User: The target is a CREG-like beta-barrel domain-containing protein from Nitrospira, and the starting design is a 76-residue minibinder.

Target sequence: MPMPDAMSNEEIVAAWRSLAEQTRTGVLLTLRNGHPFGSHVPYLLGDDWSRVYLHLSRLALHTQHLLEDARVSLFLAEPDKPGKNPLALQRINLQGTASILPPTDMAYESVKQRYLAKFPQSQMMFGFGDFALWELRMQDAHLVLGFGQAYQARSTTPGQWQHQKPDTKS

Starting design: DEDIKELIKEVKGLVKILFKILDEIAKSEDATEESLKYIDEVKKKLEEILEKVKKGELDPKAVKFALEGYAAEIQN

Computed backbone of the complex, before any changes:
């Protein structure tokens, strides 16, 4: 089977947005004493993949991990179903660092309102002292949209996706 | 209404479960002086929420849904 041609940047952006709309939760990857730890979190995207917002309790292990080591990944994947090829499921891996978004930040109220529009059930937890909004500043994205459809982007140019091709010269 | 009374009972049970989870977090080796303070504050908040549910000031179905999510978050 020949390697398919790259999608246009517009098509890639649309496909990644569709994946994000379909996946309201993702796998948060944190470091527990240097060892990878996975948890499942609701998330809110900023204007693009380079900013992600979470609402986390300090009582949770994944939050304690982030307080100790800010390195983080968020992994989003379409759900598997019978008849799908599990190796070709659409997915994205976002890698970056996390920090608390304090109530004094100019963006705080806007992020809070967008988060509550997406997750109205979280209204109560904004009144809990152990919860905080977190901002994930993602530097790198790896996106797979299907066979031969692997792409990379960097946060300096988050709308510019580079097609990954096998190196035939190695 | 019998359905509302049952939901309030379920919220009460969920609050009891949350207290047990918070107590286990407080006993864990990951507990800190700061986390113990948050646990105390959360317990007070949960009691306030339960009182509002009993008074009809909060929808017990919505409270149950939210507190199930809270329990799942702090068990991460």
């Amino acid at each position: 089977m020949p390697m398919p041609d790259a999608m246009s940047n517009e098509e890639i952006v649309a496909a990644w947005r569709s994946l994000a709309e379909q996946t309201r939760t993702g796998v948060l990857l944190t470091l527990r004493n240097g060892h990878p730890f996975g948890s499942h979190v609701p998330y809110l995207l900023g204007d693009d993949w380079s900013r992600v917002y979470l609402h986390l309790s300090r009582l949770a292990l994944h939050t304690q991990h982030l307080l100790e080591d800010a390195r983080v990944s968020l992994f989003l994947a379409e759900p598997d179903k019978p008849g799908k090829n599990p190796l070709a499921l659409q997915r994205i891996n976002l890698q970056g660092t996390a920090s608390i978004l304090p109530p004094t930040d100019m963006a705080y109220e806007s992020v809070k309102q967008r988060y509550l529009a997406k997750f109205p059930q979280s209204q109560m937890m904004f009144g809990f002292g152990d919860f905080a909004l977190w901002e994930l500043r993602m530097q790198d994205a790896h996106l797979v949209l299907g066979f031969g459809q692997a792409y990379q982007a960097r946060s300096t140019t988050p709308g510019q996706w580079q097609h990954q091709k096998p190196d035939t010269k190695s | 209404d019998e359905d509302i009374k049952e939901l309030i009972k379920e919220v009460k049970g969920l609050v009891k479960i949350l207290f047990k989870i918070l107590d286990e977090i407080a006993k864990s080796e990951d507990a800190t002086e700061e986390s113990l303070k948050y646990i105390d504050e959360v317990k007070k908040k949960l009691e306030e929420i339960l009182e509002k549910v009993k008074k009809g000031e909060l929808d017990p179905k919505a409270v149950k849904f939210a507190l199930e999510g809270y329990a799942a978050e702090i068990q991460n």

How does the binder sit?

Model: All structures and binding effects here are predicted, not measured. The binder presents its second and third helices to the target. Its V42, K45, L46, I49, V63, A66 and L67 cover a hydrophobic patch formed by target M124 and F128, while its I39 and I74 meet target L59. Binder Y38 lies against target R58, G129 and D130.

Binder Y70 nestles among target M125, F128 and F131 and hydrogen-bonds to D130. Binder E73 hydrogen-bonds to target H62 and the S57 backbone, and the terminal N76 makes a backbone hydrogen bond with target L61.

User: What does S35R+I49Y+F65L do?

Model: Predicted binding is essentially unchanged, so the start remains the working design. Binder R35 reaches target Q64, and Y49 covers target M124 and F128 as isoleucine does. L65 loses phenylalanine's contact with target Q121. These changes may be individually minor, or they may cancel.

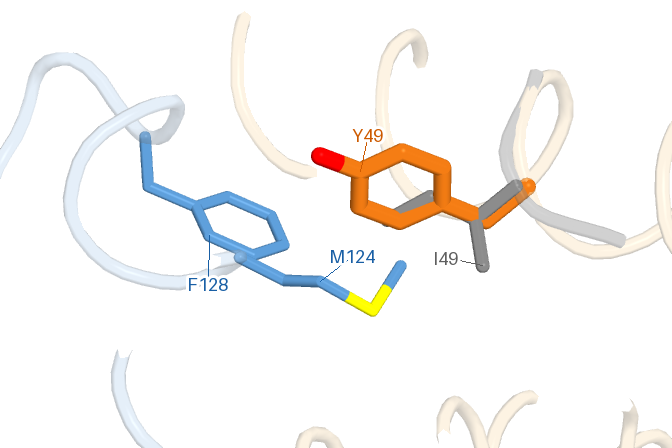
Binder I49Y beside target M124 and F128, with the old side chain gray, the new one orange and target residues blue. Each close-up shows one of several predicted models, with close polar atoms joined by dashes; a bond that most other predictions lack is treated as absent in the text.

User: And I49A+I74N+N76M?

Model: The modelled interface deteriorates sharply, and the edits are dropped. Binder A49 is too short to reach target F128. N74 trades hydrophobic contact with target L59 for hydrogen bonds to S57 and the A60 backbone, while M76 loses the bond to target L61. The new polar contacts apparently cannot repay these combined losses.

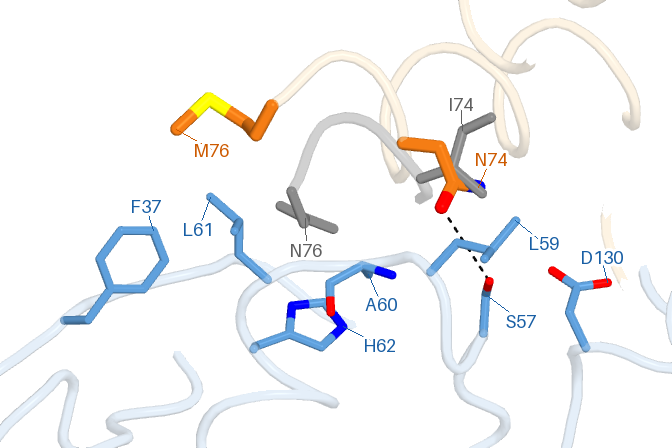
Binder I74N+N76M near target S57, L59, A60 and L61.

User: What about V42K+Y70F?

Model: Predicted affinity is lower, so neither edit is kept. Binder K42 still meets target F128 and adds a salt bridge to D130. F70, lacking tyrosine's hydroxyl, loses the hydrogen bond to target D130, along with contact to M125. That loss could be responsible, as could placing a charge beside a hydrophobic patch.

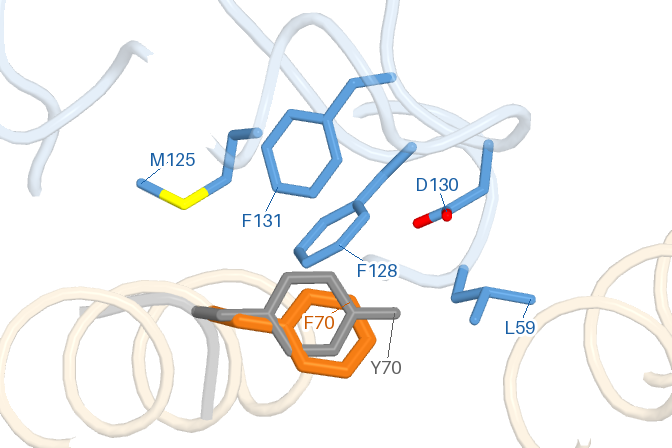
Binder Y70F among target M125, F128, D130 and F131.

User: How does F65H+E73W+N76H fare?

Model: The modelled interaction is about as strong as before, and the working design stays. Binder W73 replaces glutamate's hydrogen bonds with broad contact across target V41, P42, L56, H62 and F131. H65 lets go of target Q121, and H76 only grazes target L61. The large ring may offset those losses.

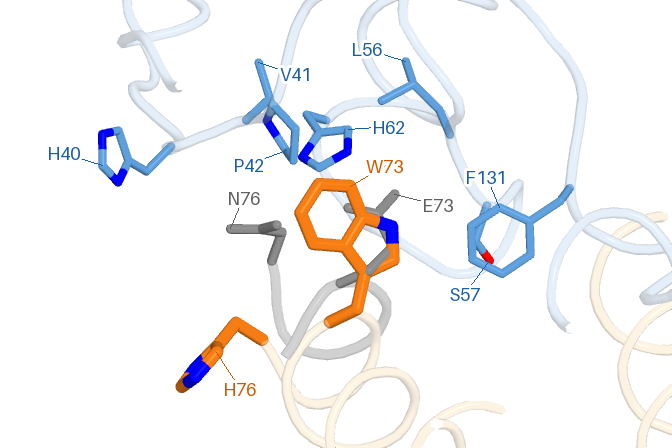
Binder E73W+N76H with target V41, P42, L56, H62 and F131.

User: What happens with L46V+I74A+N76F?

Model: Predicted binding is reduced, and this design is set aside. Binder V46 retains contact with target F128, but A74 scarcely reaches target L59. F76 rests against target F37, giving up the L61 backbone bond. Again, editing binder positions 74 and 76 together is costly, though their shares cannot be separated.

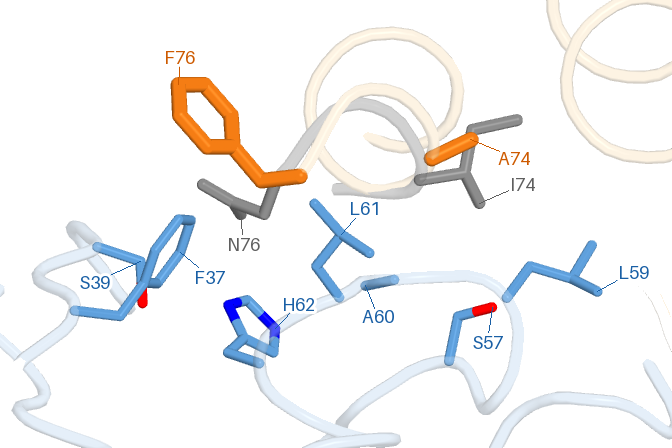
Binder I74A+N76F near target F37, L59, L61 and H62.

User: And I49M+L67I?

Model: Predicted affinity hardly moves, so the start is retained. Binder M49 keeps target F128, but both edited positions lose steady contact with target M124. Elsewhere, a new salt bridge between binder E34 and target R58 may help compensate.

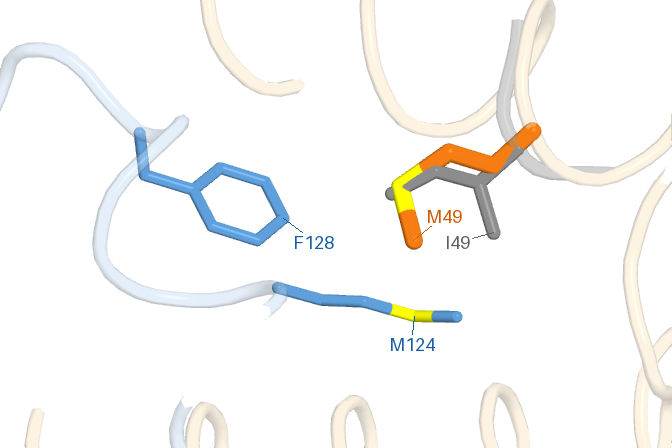
Binder I49M beside target M124 and F128.

User: What comes of I25F+E73D?

Model: The modelled interface is comparable, and neither edit carries forward. Binder F25 reaches target L59 from the first helix. The shorter D73 loses the hydrogen bonds to target S57 and H62, suggesting that they are either dispensable or balanced by the added packing.

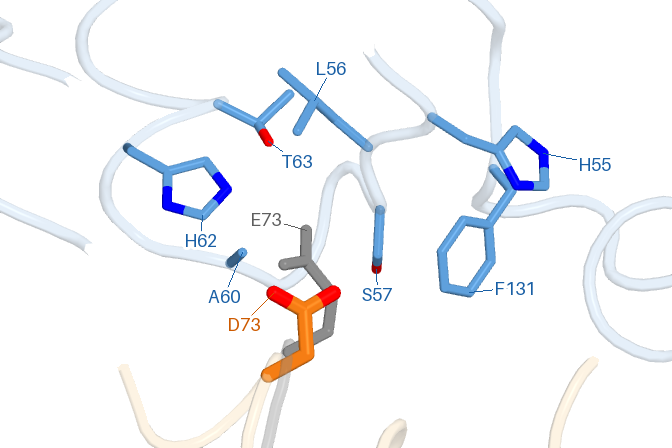
Binder E73D with target S57, A60, H62 and F131.

User: What about Y70W+E73L?

Model: Predicted affinity is much lower, and the pair is discarded. Binder W70 still contacts target F128 and F131 but loses M125 and the hydrogen bond to D130. L73 sits against target H62 and F131, with a side chain unable to make glutamate's hydrogen bonds. Binder A66 also loses target M124.

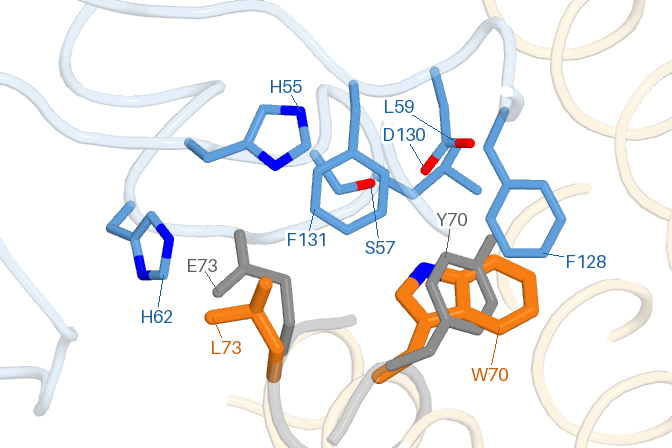
Binder Y70W+E73L among target H62, F128, D130 and F131.

User: And Y38Q+E73L?

Model: Predicted binding is about unchanged, leaving the start in place. Binder Q38 keeps target D130 but gives up R58 and G129. L73 makes the same contacts as in the previous design, and binder A66 again loses target M124. This points to Y70W as the likelier cause of that large drop.

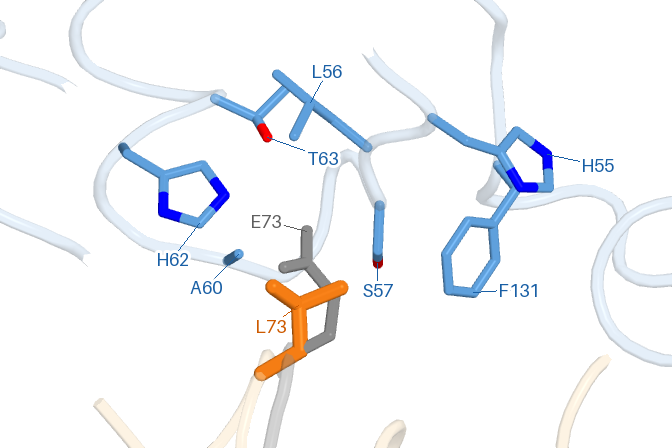
Binder E73L near target S57, H62 and F131.

User: What does E34Q+S35M do?

Model: The modelled interaction gets stronger, and this becomes the working design. Where serine only brushes target L59, binder M35 lays a long, flexible side chain against L59 and Q64. Q34 has no steady target contact, while binder Y38 gains a hydrogen bond to target R58. The extra packing plausibly helps, but neither edit is tested alone.

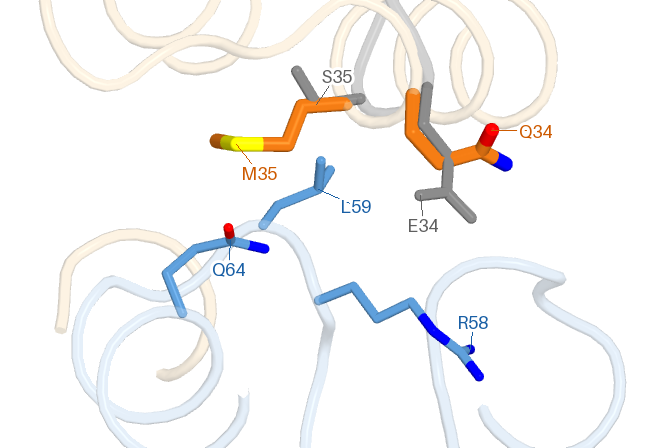
Binder E34Q+S35M beside target R58, L59 and Q64.

User: How about Y38W+A66G?

Model: Predicted affinity stays level, so these edits are not adopted. Binder W38 exchanges the hydrogen bond to target R58 for contact with L59, still lying against R58 and D130. Without alanine's methyl group, G66 only skims target M124.

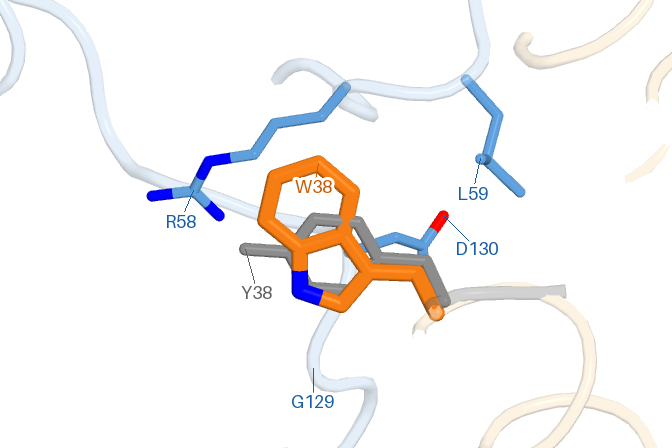
Binder Y38W with target R58, L59, G129 and D130.

User: And Y38D+G69F?

Model: The modelled interface improves, and both edits join the working design. Binder D38 forms a salt bridge with target R58 in place of tyrosine's hydrogen bond. F69 reaches target P42, F119, Q121 and M125, where glycine has no steady contact. Charge pairing, added nonpolar contact or both could explain the gain.

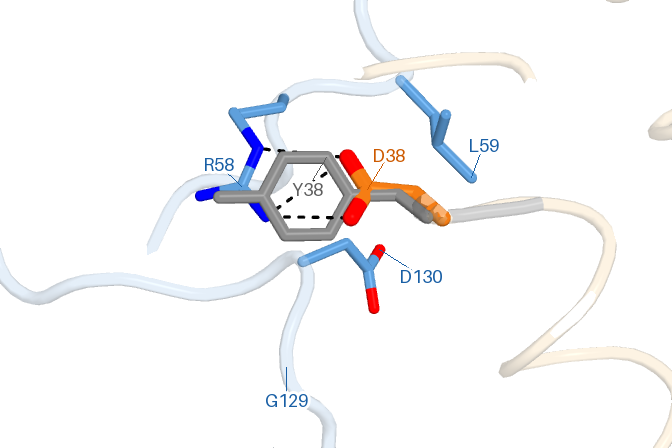
Binder Y38D beside target R58, L59 and D130.

User: What happens with I39A+K45E?

Model: The modelled interaction gets weaker, so the working design stands. Binder A39 largely loses contact with target L59. E45 still lies against target F128, but cannot donate lysine's hydrogen bond to the target G127 backbone. A salt bridge between binder D30 and target R32 also disappears. Any of these losses may contribute.

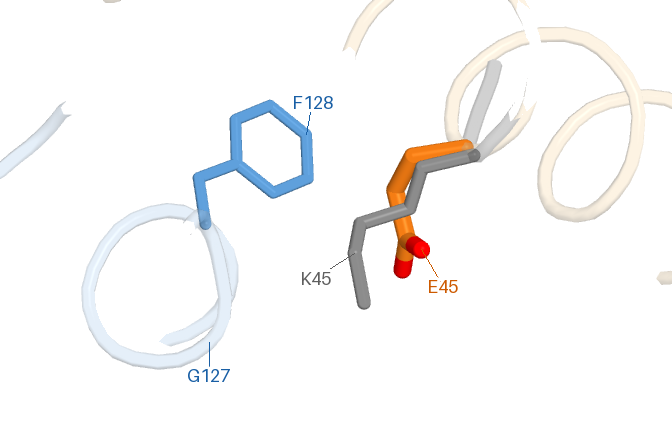
Binder K45E next to target G127 and F128.

User: What about M35T+D38Y?

Model: Predicted binding is reduced, and the edits are left behind. Binder T35 loses target Q64 and most of its contact with L59, while Y38 offers target R58 a hydrogen bond instead of a salt bridge. With binder F69 still present, this suggests that M35, D38 or both matter.

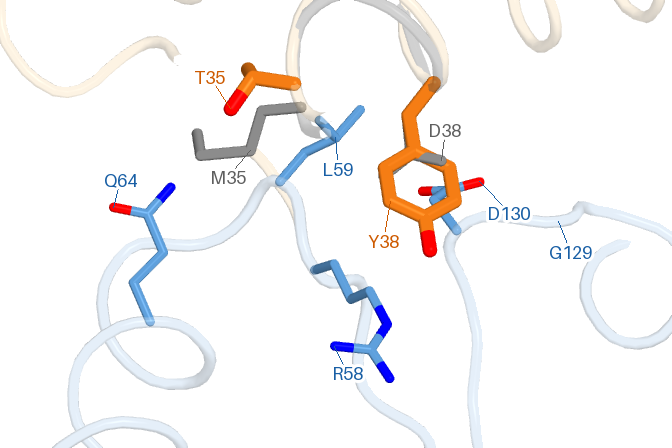
Binder M35T+D38Y near target R58, L59, Q64 and D130.

User: How does K44P+L46I+A66G fare?

Model: Predicted affinity is higher, making this the working design. Binder P44, like the lysine it replaces, has no steady target contact. I46 and G66 retain only glancing contact with target F128 and M124, respectively. Elsewhere, binder L67 regains target M124, and Y70 settles against target D130. These contacts do not clearly explain the gain, especially since proline usually disrupts a helix.

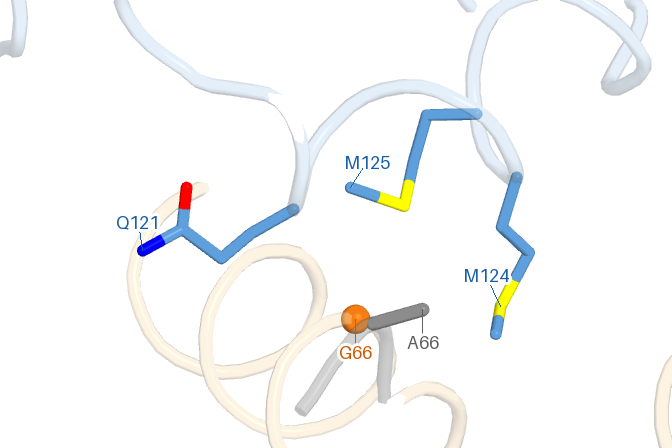
Binder A66G beside target Q121, M124 and M125.

User: And Q34E+F69S?

Model: Predicted binding is effectively unchanged, so binder Q34 and F69 stay. E34 adds a salt bridge to target R58, whereas S69 loses the ring's packing against target F119 and Q121. Either the effects balance or neither matters much.

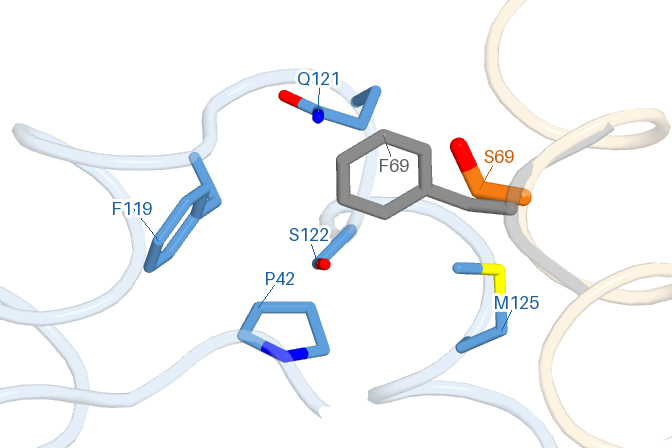
Binder F69S with target P42, F119, Q121 and M125.

User: What does M35S+I74T do?

Model: The modelled interaction holds roughly steady, and the working design is kept. Binder S35 only brushes target L59 and Q64, but T74, branched like isoleucine, preserves contact with target L59. Binder D38 also picks up target L59, and N76 regains its backbone bond to target L61. Methionine therefore seems dispensable in this setting.

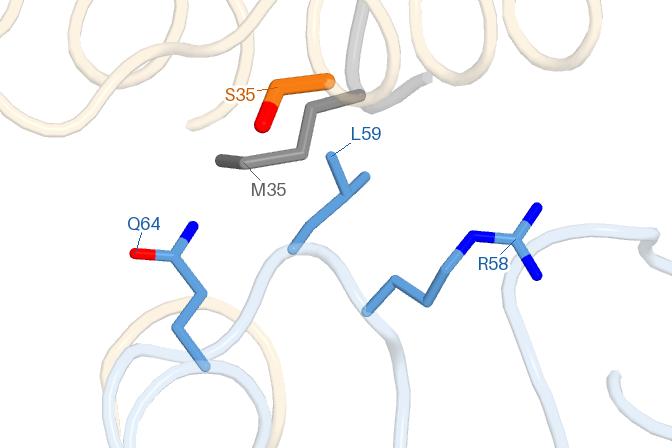
Binder M35S near target R58, L59 and Q64.

User: Which design comes out best overall?

Model: It is the one carrying E34Q+S35M+Y38D+K44P+L46I+A66G+G69F. Its predicted affinity is much higher than the start's, and its interface is modelled with confidence.

Final design: DEDIKELIKEVKGLVKILFKILDEIAKSEDATEQMLKDIDEVKPKIEEILEKVKKGELDPKAVKFGLEFYAAEIQN

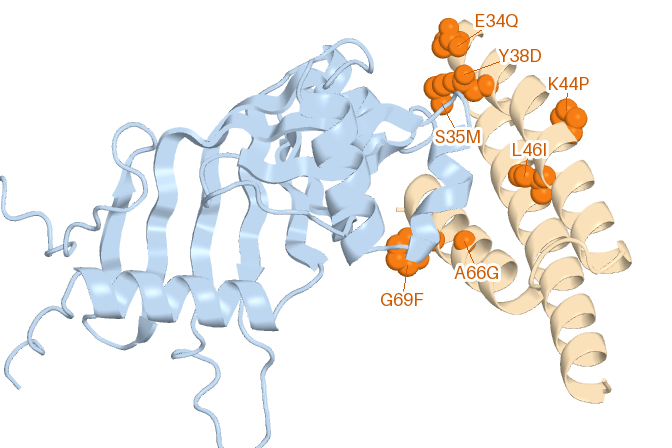
The whole final complex, with the target pale blue, the binder pale orange and side chains that differ from the start as orange spheres.

User: What does this target want from a binder?

Model: The predictions favor hydrophobic cover for target M124, F128 and L59, bordered by well-placed polar groups. Binder V42, I49, V63 and L67 cover the M124 and F128 patch, while I39 and I74 meet target L59. M35 adds contact there, although serine at 35 with threonine at 74 is tolerated.

They also favor tyrosine at binder position 70, combining aromatic packing with a hydrogen bond to target D130. The best design pairs binder D38 with target R58, K45 with the target G127 backbone, and N76 with the target H40 backbone. Its F69 reaches target F119 and Q121 but appears replaceable, and binder position 73 accepts varied side chains.

The predictions argue against phenylalanine or tryptophan at binder position 70, alanine or asparagine at 74 combined with a bulky hydrophobic residue at 76, and I39A+K45E. Because every edit comes in a group, these preferences for individual positions remain inferences.